The starting design is a 68-residue minibinder, a small bundle of helices. Its target is the bacterial transcription activator effector binding domain-containing protein from Crenobacter luteus. Structures and outcomes alike are computed, the outcomes from scores of the interface, and no experiment has tested them.

Target sequence: MQHKTVASQLVLFRRECLTIPQVAGFADRHCAAIRDEAARCGLAVAGPWIFVSHGLPDNPDQQYWVDFCLPVAPPLDASLADGAALKELEAFSCISETYKGKLADLFAAGYAPLLREAARAGEQLSGQSREVYWRWLGADSPDNCVEIQFGLSRR

Starting binder sequence: MSEKFKEFEKLIEKGDDESLEKAKELAGELVKESNASLPLKQLYFFLAFYEGEQAKIILEAMADILKQ

Here is the predicted structure of the unmutated complex.
């Protein structure tokens, strides 16, 4: 478990209200749409995909909010990005753990150890979490590299 | 420790599929009876996606938190 502050970032994004089983399908569609928008607007990609969750659901059938985000460099000419779905993704004080492996084990092998350590340390979590996809080779690949981040409450 | 929590730990240690499914039921009861922290609630939610060894890993993490 690592404590860090992630700097604010300019991102292209799509927001969706979805259930956990729907994430892969929406991710495929939204990430394709975001890549097309970046290309159409001449926006340079500046970092890995970031999926932002605004509170996980209480059960698999409950919806929750996700932002699918792609960091981009500021446009040289602001008019080129007119109408683009751009926002400033806020700075993020968090605890973090990097998971390497297939998607199916993300919660048990990635999230669970981090949450256990956070509880042992008495960390106050804000409810926002992020997944940073440093490497994505498909759901079944053991070589994916995903950083899991939980926001800390202010203080 | 409550008698329910002791049974919860025994089921996790036994670790067969039947015992782990019973442990999931007790986990839900223990979460409701506690002033559950966000980590405990999140771990309980994750159980819905797992059986066998992955469920056992999550249940063990929940047991560690509940001991606190």
């Amino acid at each position: 478990m690592q404590h860090k502050t992630v700097a604010s970032q300019l991102v292209l994004f799509r927001r969706e209200c979805l259930t956990i089983p729907q994430v892969a399908g929406f991710a495929d569609r939204h990430c394709a749409a975001i890549r097309d928008e970046a290309a159409r607007c001449g926006l340079a990609v500046a970092g890995p995909w970031i999926f932002v969750s605004h509170g996980l659901p209480d059960n698999p059938d409950q919806q929750y909010w996700v932002d699918f985000c792609l960091p981009v460099a500021p446009p040289l000419d602001a008019s080129l990005a007119d109408g683009a779905a751009l926002k400033e993704l806020e700075a993020f004080s968090c605890i973090s753990e990097t998971y390497k492996g297939k998607l199916a084990d993300l919660f048990a092998a990635g999230y669970a150890p981090l949450l256990r350590e956070a509880a042992r340390a008495g960390e106050q979590l804000s409810g926002q979490s992020r997944e940073v996809y440093w490497r994505w080779l498909g759901a079944d690949s053991p070589d994916n590299c995903v950083e899991i981040q939980f926001g800390l409450s202010r203080r | 420790m409550s008698e329910k929590f002791k049974e919860f730990e025994k089921l996790i240690e036994k670790g067969d599929d039947e015992s782990l499914e019973k442990a999931k039921e007790l986990a839900g009861e223990l979460v409701k009876e506690s002033n559950a922290s966000l980590p405990l609630k999140q771990l309980y939610f994750f159980l819905a996606f797992y059986e066998g060894e992955q469920a056992k890993i999550i249940l063990e993490a929940m047991a560690d938190i509940l001991k606190q």

The binder's third helix supplies most of the interface. Leu38 and Pro39 sit at one end, near the target's Leu125. Further along, Gln42 touches Leu56, and Leu43 lies against Ala112 and Leu115. Phe45 covers the target loop from Pro57 to Pro60, while Phe46 and Phe49 both reach Phe107. Beyond them, the binder's Tyr50 hydrogen-bonds to the target's backbone, and its fourth helix adds Gln54 beside Asp105 and Asp64 beside Arg116 and Arg120. Each round makes two mutations in the incumbent, the best design so far.

## Round 1: P39W/F45V

Pro39 touches the target's Leu115, Ala119 and Leu125. Phe45 covers Ile20 and the loop from Pro57 to Pro60. With both replaced, the design is predicted to bind worse, and the incumbent stays. Trp39 gains Ala118 and Glu123 but gives up Leu115, while Val45 no longer reaches Ile20 or Pro60. The smaller Val probably covers less nonpolar surface, though the pair leaves the blame unassigned.

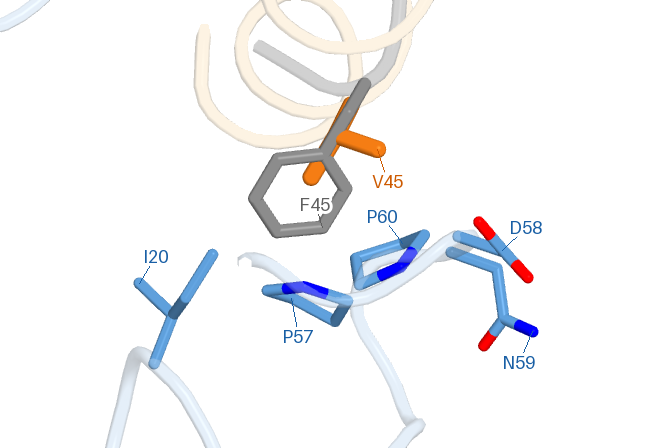
F45V, with the old side chain in gray, the new one in orange and the target's Ile20, Pro57, Asp58, Asn59 and Pro60 in blue. Here and below, any dashes link polar atoms that lie close in one sampled model; the description keeps to bonds found in a majority of the models.

## Round 2: Q42E/F45H

Gln42 contacts only Leu56, and Phe45 again covers Ile20 and the 57–60 loop. This pair is predicted to bind far worse than the incumbent, which is kept. Glu42 meets Leu56, Leu115 and Phe150, and His45 retains only Pro57 and Asn59. One likely problem is Glu42's negative charge, set among nonpolar side chains with no positive partner.

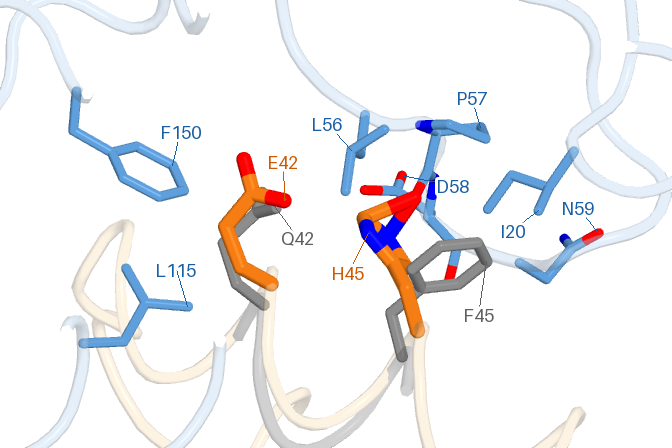
Q42E and F45H beside the target's Ile20, Leu56, Pro57, Asp58, Asn59, Leu115 and Phe150.

## Round 3: L38F/F46L

Leu38 rests on Leu125. Phe46 sits among Leu56, Phe107, Tyr111 and Leu115. The double mutant is predicted to bind far worse, so nothing carries forward. Phe38 adds Gly127 and Phe150, but Leu46 loses Leu56 and Leu115. Leu is smaller than Phe and lacks its ring, which may leave this nonpolar site poorly filled.

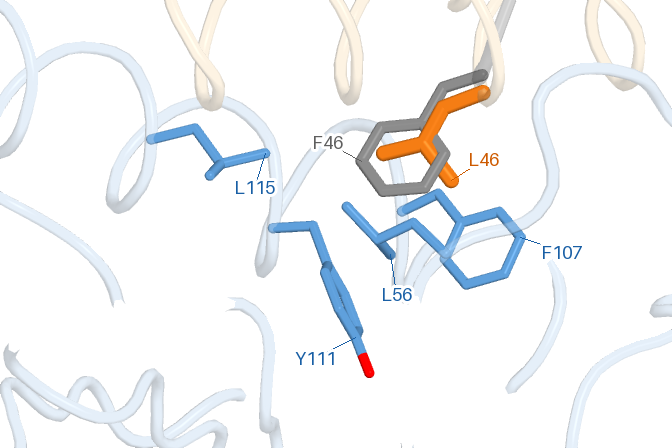
F46L among the target's Leu56, Phe107, Tyr111 and Leu115.

## Round 4: L38M/Q42I

The same Leu38 and Gln42 change again, one to Met and the other to Ile. The result is predicted to bind better, and both mutations enter the incumbent. Met38 keeps Leu125 and adds Gly127; Ile42 holds Leu56 and gains Leu115 and Phe150. A nonpolar side chain plausibly suits these neighbors better than Gln does, although the share owed to Met38 is unknown.

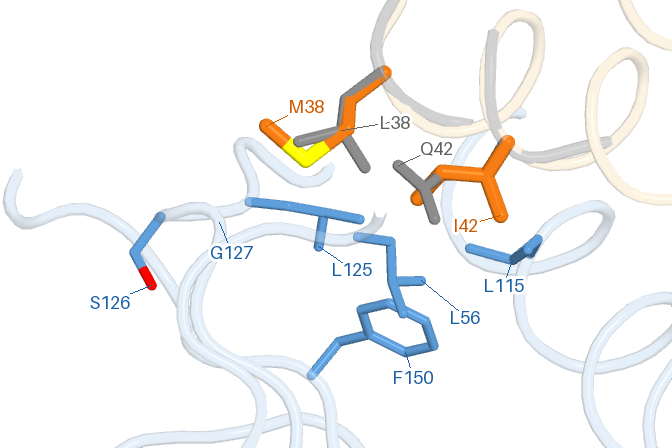
L38M and Q42I with the target's Leu56, Leu115, Leu125, Ser126, Gly127 and Phe150.

## Round 5: F49E/Q54M

Phe49 lies against Ile20, Pro60 and Phe107. Gln54 hydrogen-bonds to Asp105 and touches Ala108. Changing both gives a design predicted to bind far worse, and the incumbent is retained. Glu49 makes no lasting contact with the target, and Met54 still touches Asp105 and Ala108 but without the hydrogen bond. A charged side chain is probably a poor replacement for Phe in such nonpolar surroundings.

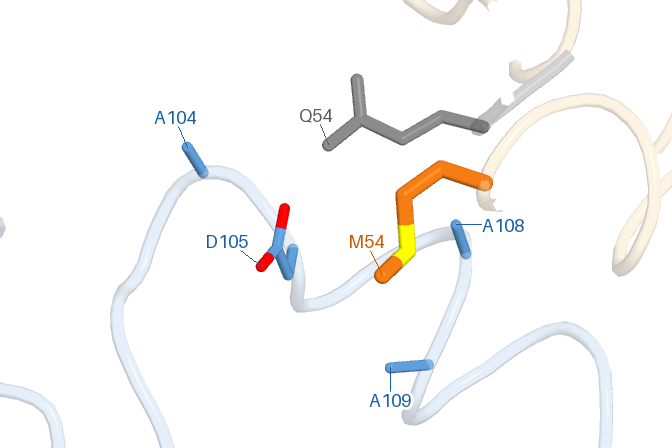
Q54M near the target's Ala104, Asp105, Ala108 and Ala109.

## Round 6: F49L/D64E

Here Phe49 meets the same three residues, and Asp64 forms a salt bridge with Arg116. The new pair is predicted to bind far worse; the incumbent stands. Leu49 still reaches Ile20, Pro60 and Phe107, and Glu64 bridges both Arg116 and Arg120. Elsewhere, Tyr50 loses its hydrogen bond to the backbone of Phe107. The smaller, ringless Leu may fill the site less well, even with the same neighbors.

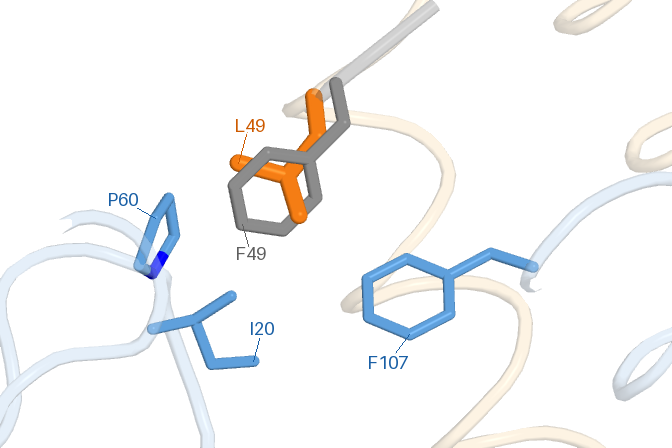
F49L beside the target's Ile20, Pro60 and Phe107.

## Round 7: F45E/D64E

Phe45 spans Ile20 and the 57–60 loop, and Asp64 pairs with Arg116. This version is predicted to bind about as well as the incumbent, which is not replaced. Glu45 touches only Asp58, and Glu64 stays against Arg116 without the salt bridge. Such losses would suggest a penalty, so the contacts don't explain the even result; small gains by Leu43, Phe46 and Ile58 may offset them.

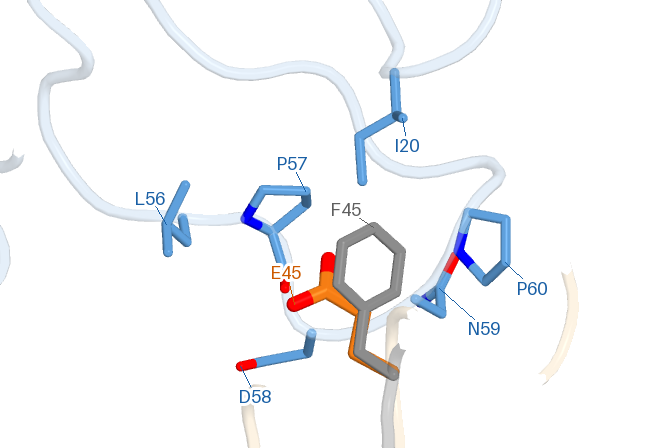
F45E near the target's Ile20, Leu56, Pro57, Asp58, Asn59 and Pro60.

## Round 8: F46Y/I65Q

In the incumbent, Phe46 contacts Phe107 and Tyr111, and Ile65 contacts Arg116 and Ala119. Their replacements are predicted to bind far worse together, and neither is kept. Tyr46 touches only Phe107, and Gln65 only Ala119. Both mutations add polarity; at position 46, the extra hydroxyl probably sits badly in a largely nonpolar site.

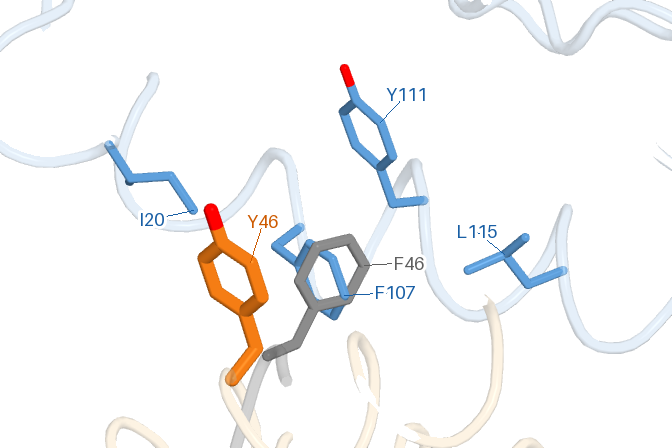
F46Y with the target's Ile20, Phe107, Tyr111 and Leu115.

## Round 9: I42K/Q54N

Ile42 touches Leu56, Leu115 and Phe150, while Gln54 hydrogen-bonds to Asp105 and rests on Ala108. The double mutant is predicted to bind better and becomes the incumbent. Lys42 gives up Leu115 and Phe150 but forms a salt bridge with Asp58, and its side chain hydrogen-bonds to the backbone of Leu56 and Pro57. Asn54 preserves Gln54's contacts. Lys42's positive charge plausibly suits Asp58, but the two effects cannot be separated.

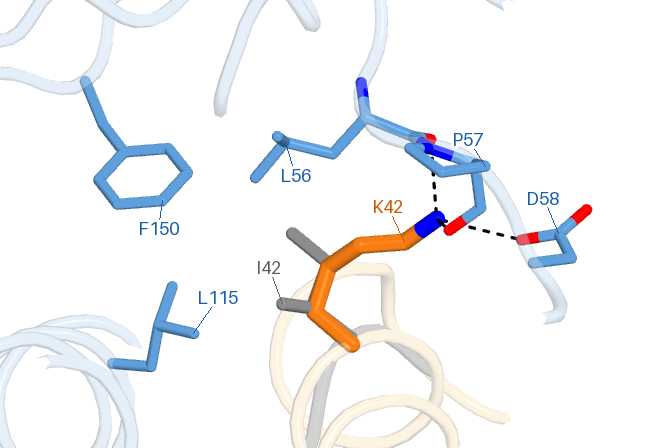
I42K beside the target's Leu56, Pro57, Asp58, Leu115 and Phe150.

## Round 10: F46L/N54H

Phe46 now touches Phe107, Tyr111 and Leu115; Asn54 holds Asp105 and Ala108. With Leu and His in their places, the design is predicted to bind far worse, and the incumbent remains. His54 keeps both contacts, including the hydrogen bond. Leu46 keeps only Phe107, so the loss of the larger aromatic side chain is the likelier cause.

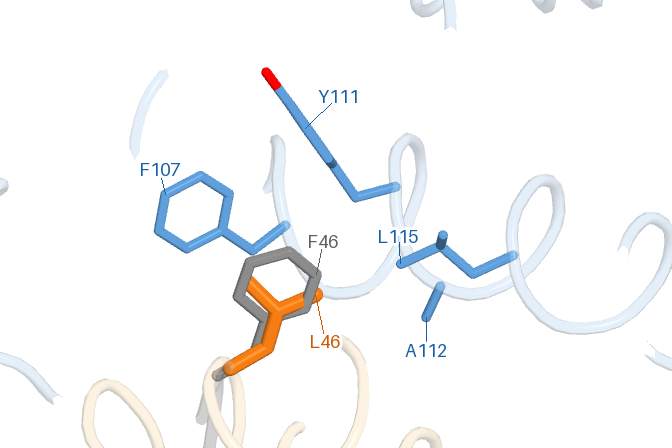
F46L with the target's Phe107, Tyr111, Ala112 and Leu115.

## Round 11: F46M/F49A

Two neighboring aromatics change at once: Phe46, against Phe107, Tyr111 and Leu115, and Phe49, against Ile20, Pro60 and Phe107. The outcome is predicted to be far worse binding, and both are dropped. Met46 reaches Ile20 and Phe107, while Ala49 has no stable contact with the target. Ala is probably too small to replace Phe49's nonpolar cover.

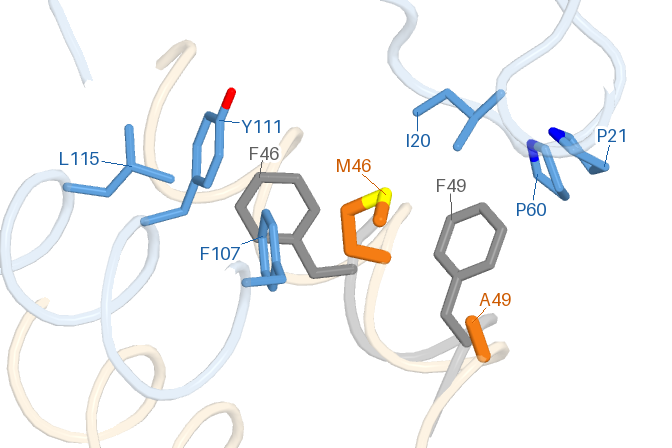
F46M and F49A near the target's Ile20, Pro21, Pro60, Phe107, Tyr111 and Leu115.

## Round 12: K42I/Y50E

Lys42 has its salt bridge to Asp58 and its hydrogen bonds to the loop backbone. Tyr50 touches Phe107 and Ala108 and hydrogen-bonds to the backbone of Ala104, Phe107 and Ala108. The pair is predicted to bind better, and both mutations are carried forward. Ile42 regains Leu115 and Phe150 and keeps Leu56, while Glu50 touches only Phe107. The nonpolar fit at 42 may help, but the contacts don't explain why losing Tyr50's hydrogen bonds is tolerated.

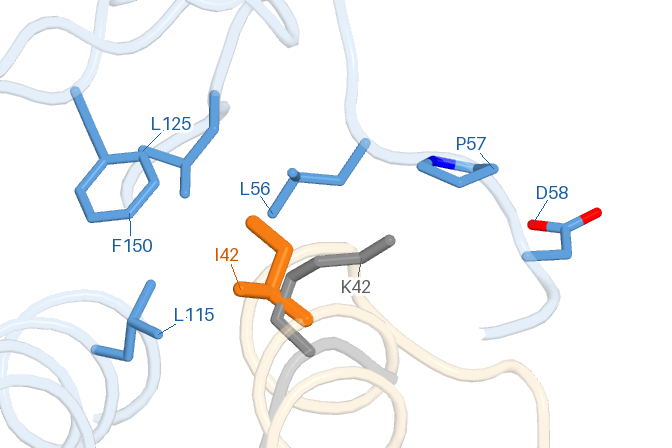
K42I with the target's Leu56, Pro57, Asp58, Leu115, Leu125 and Phe150.

## Round 13: F46Y/I58Y

Phe46 contacts Leu56, Phe107 and Tyr111, and Ile58 contacts Phe107 and Ala108. Turning both into Tyr is predicted to give far worse binding, so the incumbent holds. Tyr46 keeps its neighbors and adds Ile20; Tyr58 adds Ala112 and a hydrogen bond to the backbone of Phe107. More contacts do not help here, perhaps because each Tyr brings a polar hydroxyl into mostly nonpolar surroundings.

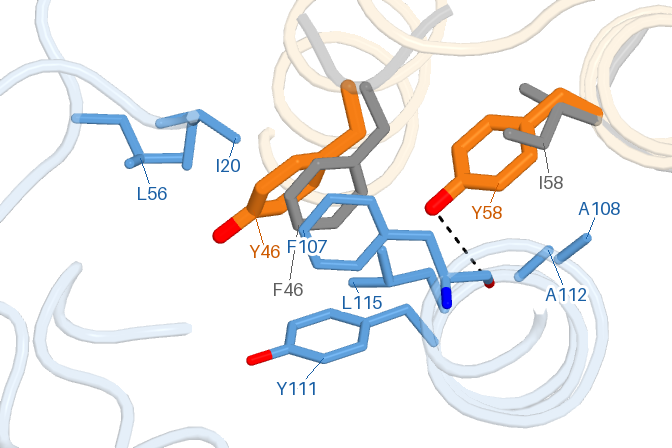
F46Y and I58Y among the target's Ile20, Leu56, Phe107, Ala108, Tyr111, Ala112 and Leu115.

## Round 14: P39F/L43F

Pro39 lies on Leu115, Ala119 and Leu125, and Leu43 on Ala112 and Leu115. The two Phe mutations are together predicted to bind worse and are set aside. Phe39 adds Ala118 and Glu123, and Phe43 keeps Leu43's neighbors. Small losses appear at Met38, Ile42 and Phe45, but the contacts give no clear reason for the result.

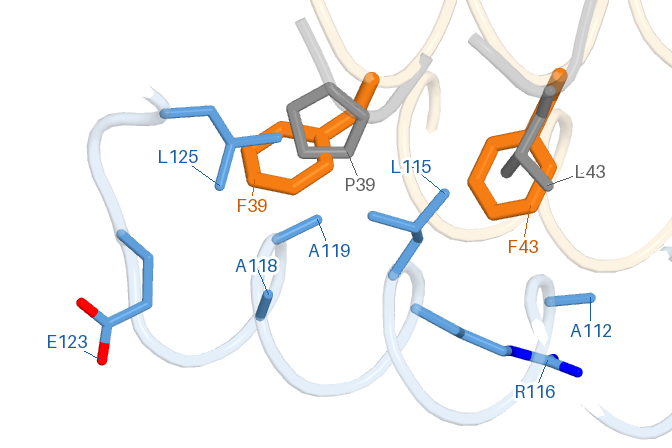
P39F and L43F near the target's Ala112, Leu115, Arg116, Ala118, Ala119, Glu123 and Leu125.

## Round 15: L43Y/F46M

Leu43 again covers Ala112 and Leu115, and Phe46 covers Leu56, Phe107 and Tyr111. This combination is predicted to bind far worse, leaving the incumbent in place. Tyr43 keeps both contacts and hydrogen-bonds to the backbone of Ala112 and Arg116. Met46 loses Leu56, and the missing aromatic ring probably matters more than Tyr43's gains.

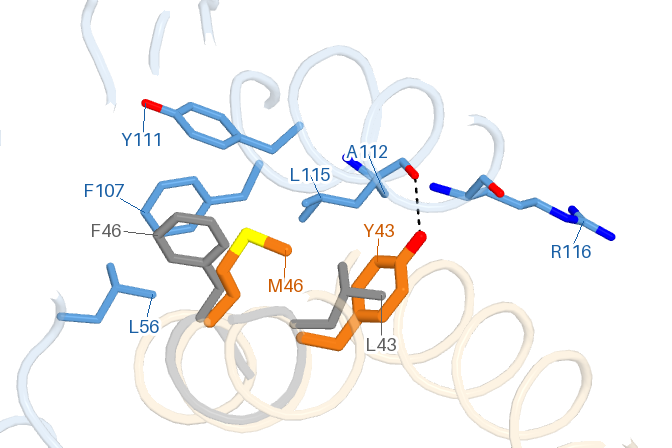
L43Y and F46M with the target's Leu56, Phe107, Tyr111, Ala112, Leu115 and Arg116.

## Round 16: F49W/N54L

Phe49 touches Ile20, Pro21, Pro60 and Phe107. Asn54 hydrogen-bonds to Asp105 and to the backbone of Ala104, and rests on Ala108. Trp and Leu together are predicted to bind worse, and the incumbent is unchanged. Trp49 loses Phe107, and Leu54 keeps only Ala108. Leu cannot replace Asn's side-chain hydrogen bonds, a plausible part of the cost.

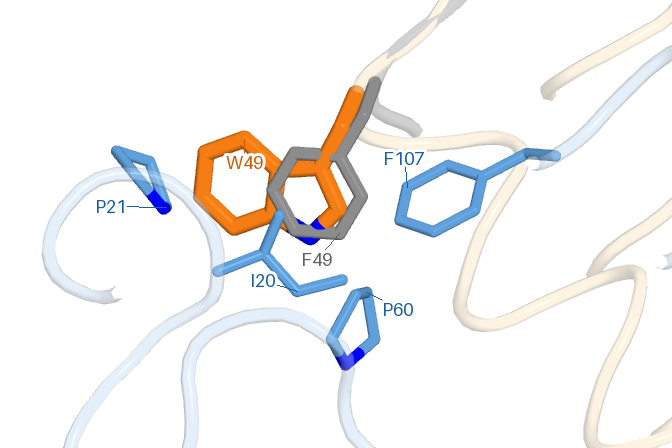
F49W beside the target's Ile20, Pro21, Pro60 and Phe107.

## Round 17: I42M/D64K

Ile42 sits on Leu56, Leu115 and Phe150, and Asp64 forms its salt bridge with Arg116. The new design is predicted to bind about equally well, so the incumbent stays. Met42 keeps all three neighbors, as one nonpolar side chain standing in for another. Lys64 places a positive charge near Arg116, yet no net penalty appears, and the contacts don't show why.

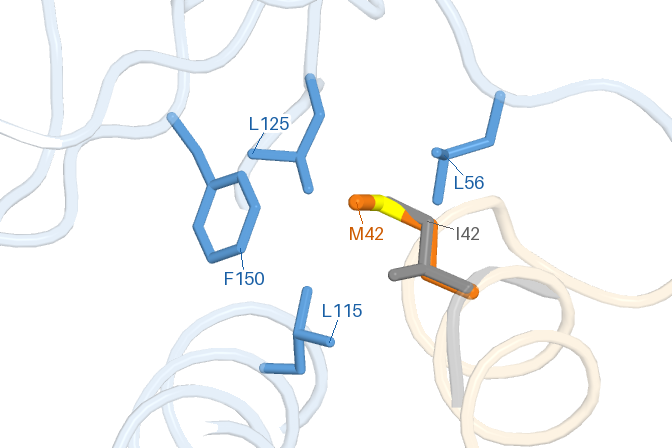
I42M with the target's Leu56, Leu115, Leu125 and Phe150.

## Round 18: L43F/N54T

Leu43 covers Ala112 and Leu115, while Asn54 holds Asp105, the backbone of Ala104, and Ala108. Replacing them is predicted to bind far worse, and neither mutation is adopted. Phe43 adds Phe107 and Arg116, but Thr54 only grazes Ala108 and makes neither hydrogen bond. Losing those polar contacts is a likely contributor.

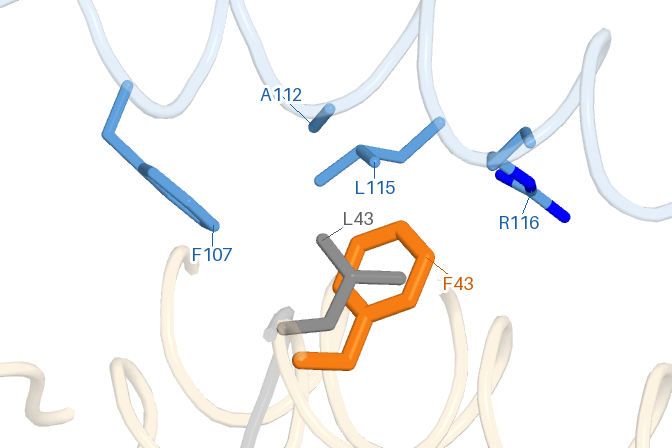
L43F near the target's Phe107, Ala112, Leu115 and Arg116.

## The best design

The best design overall is the incumbent from round 12. It carries L38M, Q42I, Y50E and Q54N, and is predicted to bind far better than the start.

Final binder sequence: MSEKFKEFEKLIEKGDDESLEKAKELAGELVKESNASMPLKILYFFLAFEEGENAKIILEAMADILKQ

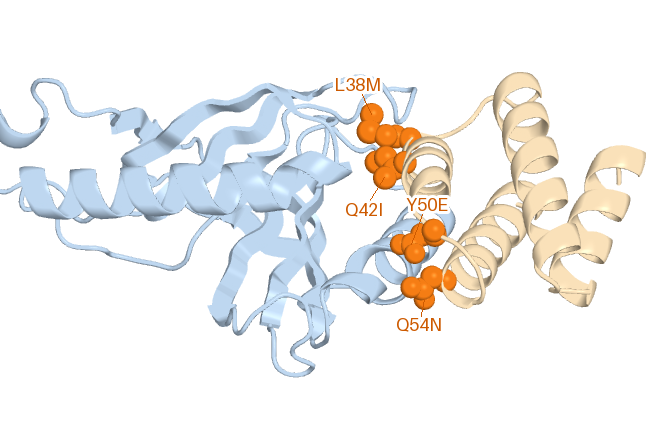
The whole final complex, with the target in pale blue, the binder in pale orange and the side chains that differ from the start as orange spheres.

## What this target wants from a binder

The predictions favor a nonpolar helix face centered on Phe46 and Phe49. Leu, Met and Tyr at 46 all appear in far worse designs, each in two different pairings, so Phe is the safest choice there. At 49, Glu, Leu and Ala accompany large losses and Trp a plain one; keep Phe against Ile20, Pro60 and Phe107.

Position 42 favors Ile or Met beside Leu56, Leu115 and Phe150. Lys is workable when it can pair with Asp58, but Glu is best avoided. Met38 suits the Leu125 end. Pro39 and Leu43 are best left alone: larger aromatics there never come out ahead, though always alongside another mutation.

At 54, Asn is the favored choice, hydrogen-bonding to Asp105; Met, Leu and Thr lose that bond and appear only in weaker predicted binders. Glu50 belongs to the best design, though its benefit is not isolated. Positions 45 and 64 seem more forgiving, since Glu45 with Glu64, and Lys64 with Met42, leave predicted binding about level. Above all, added contacts alone are a poor guide: several mutations gain neighbors in designs predicted to bind worse.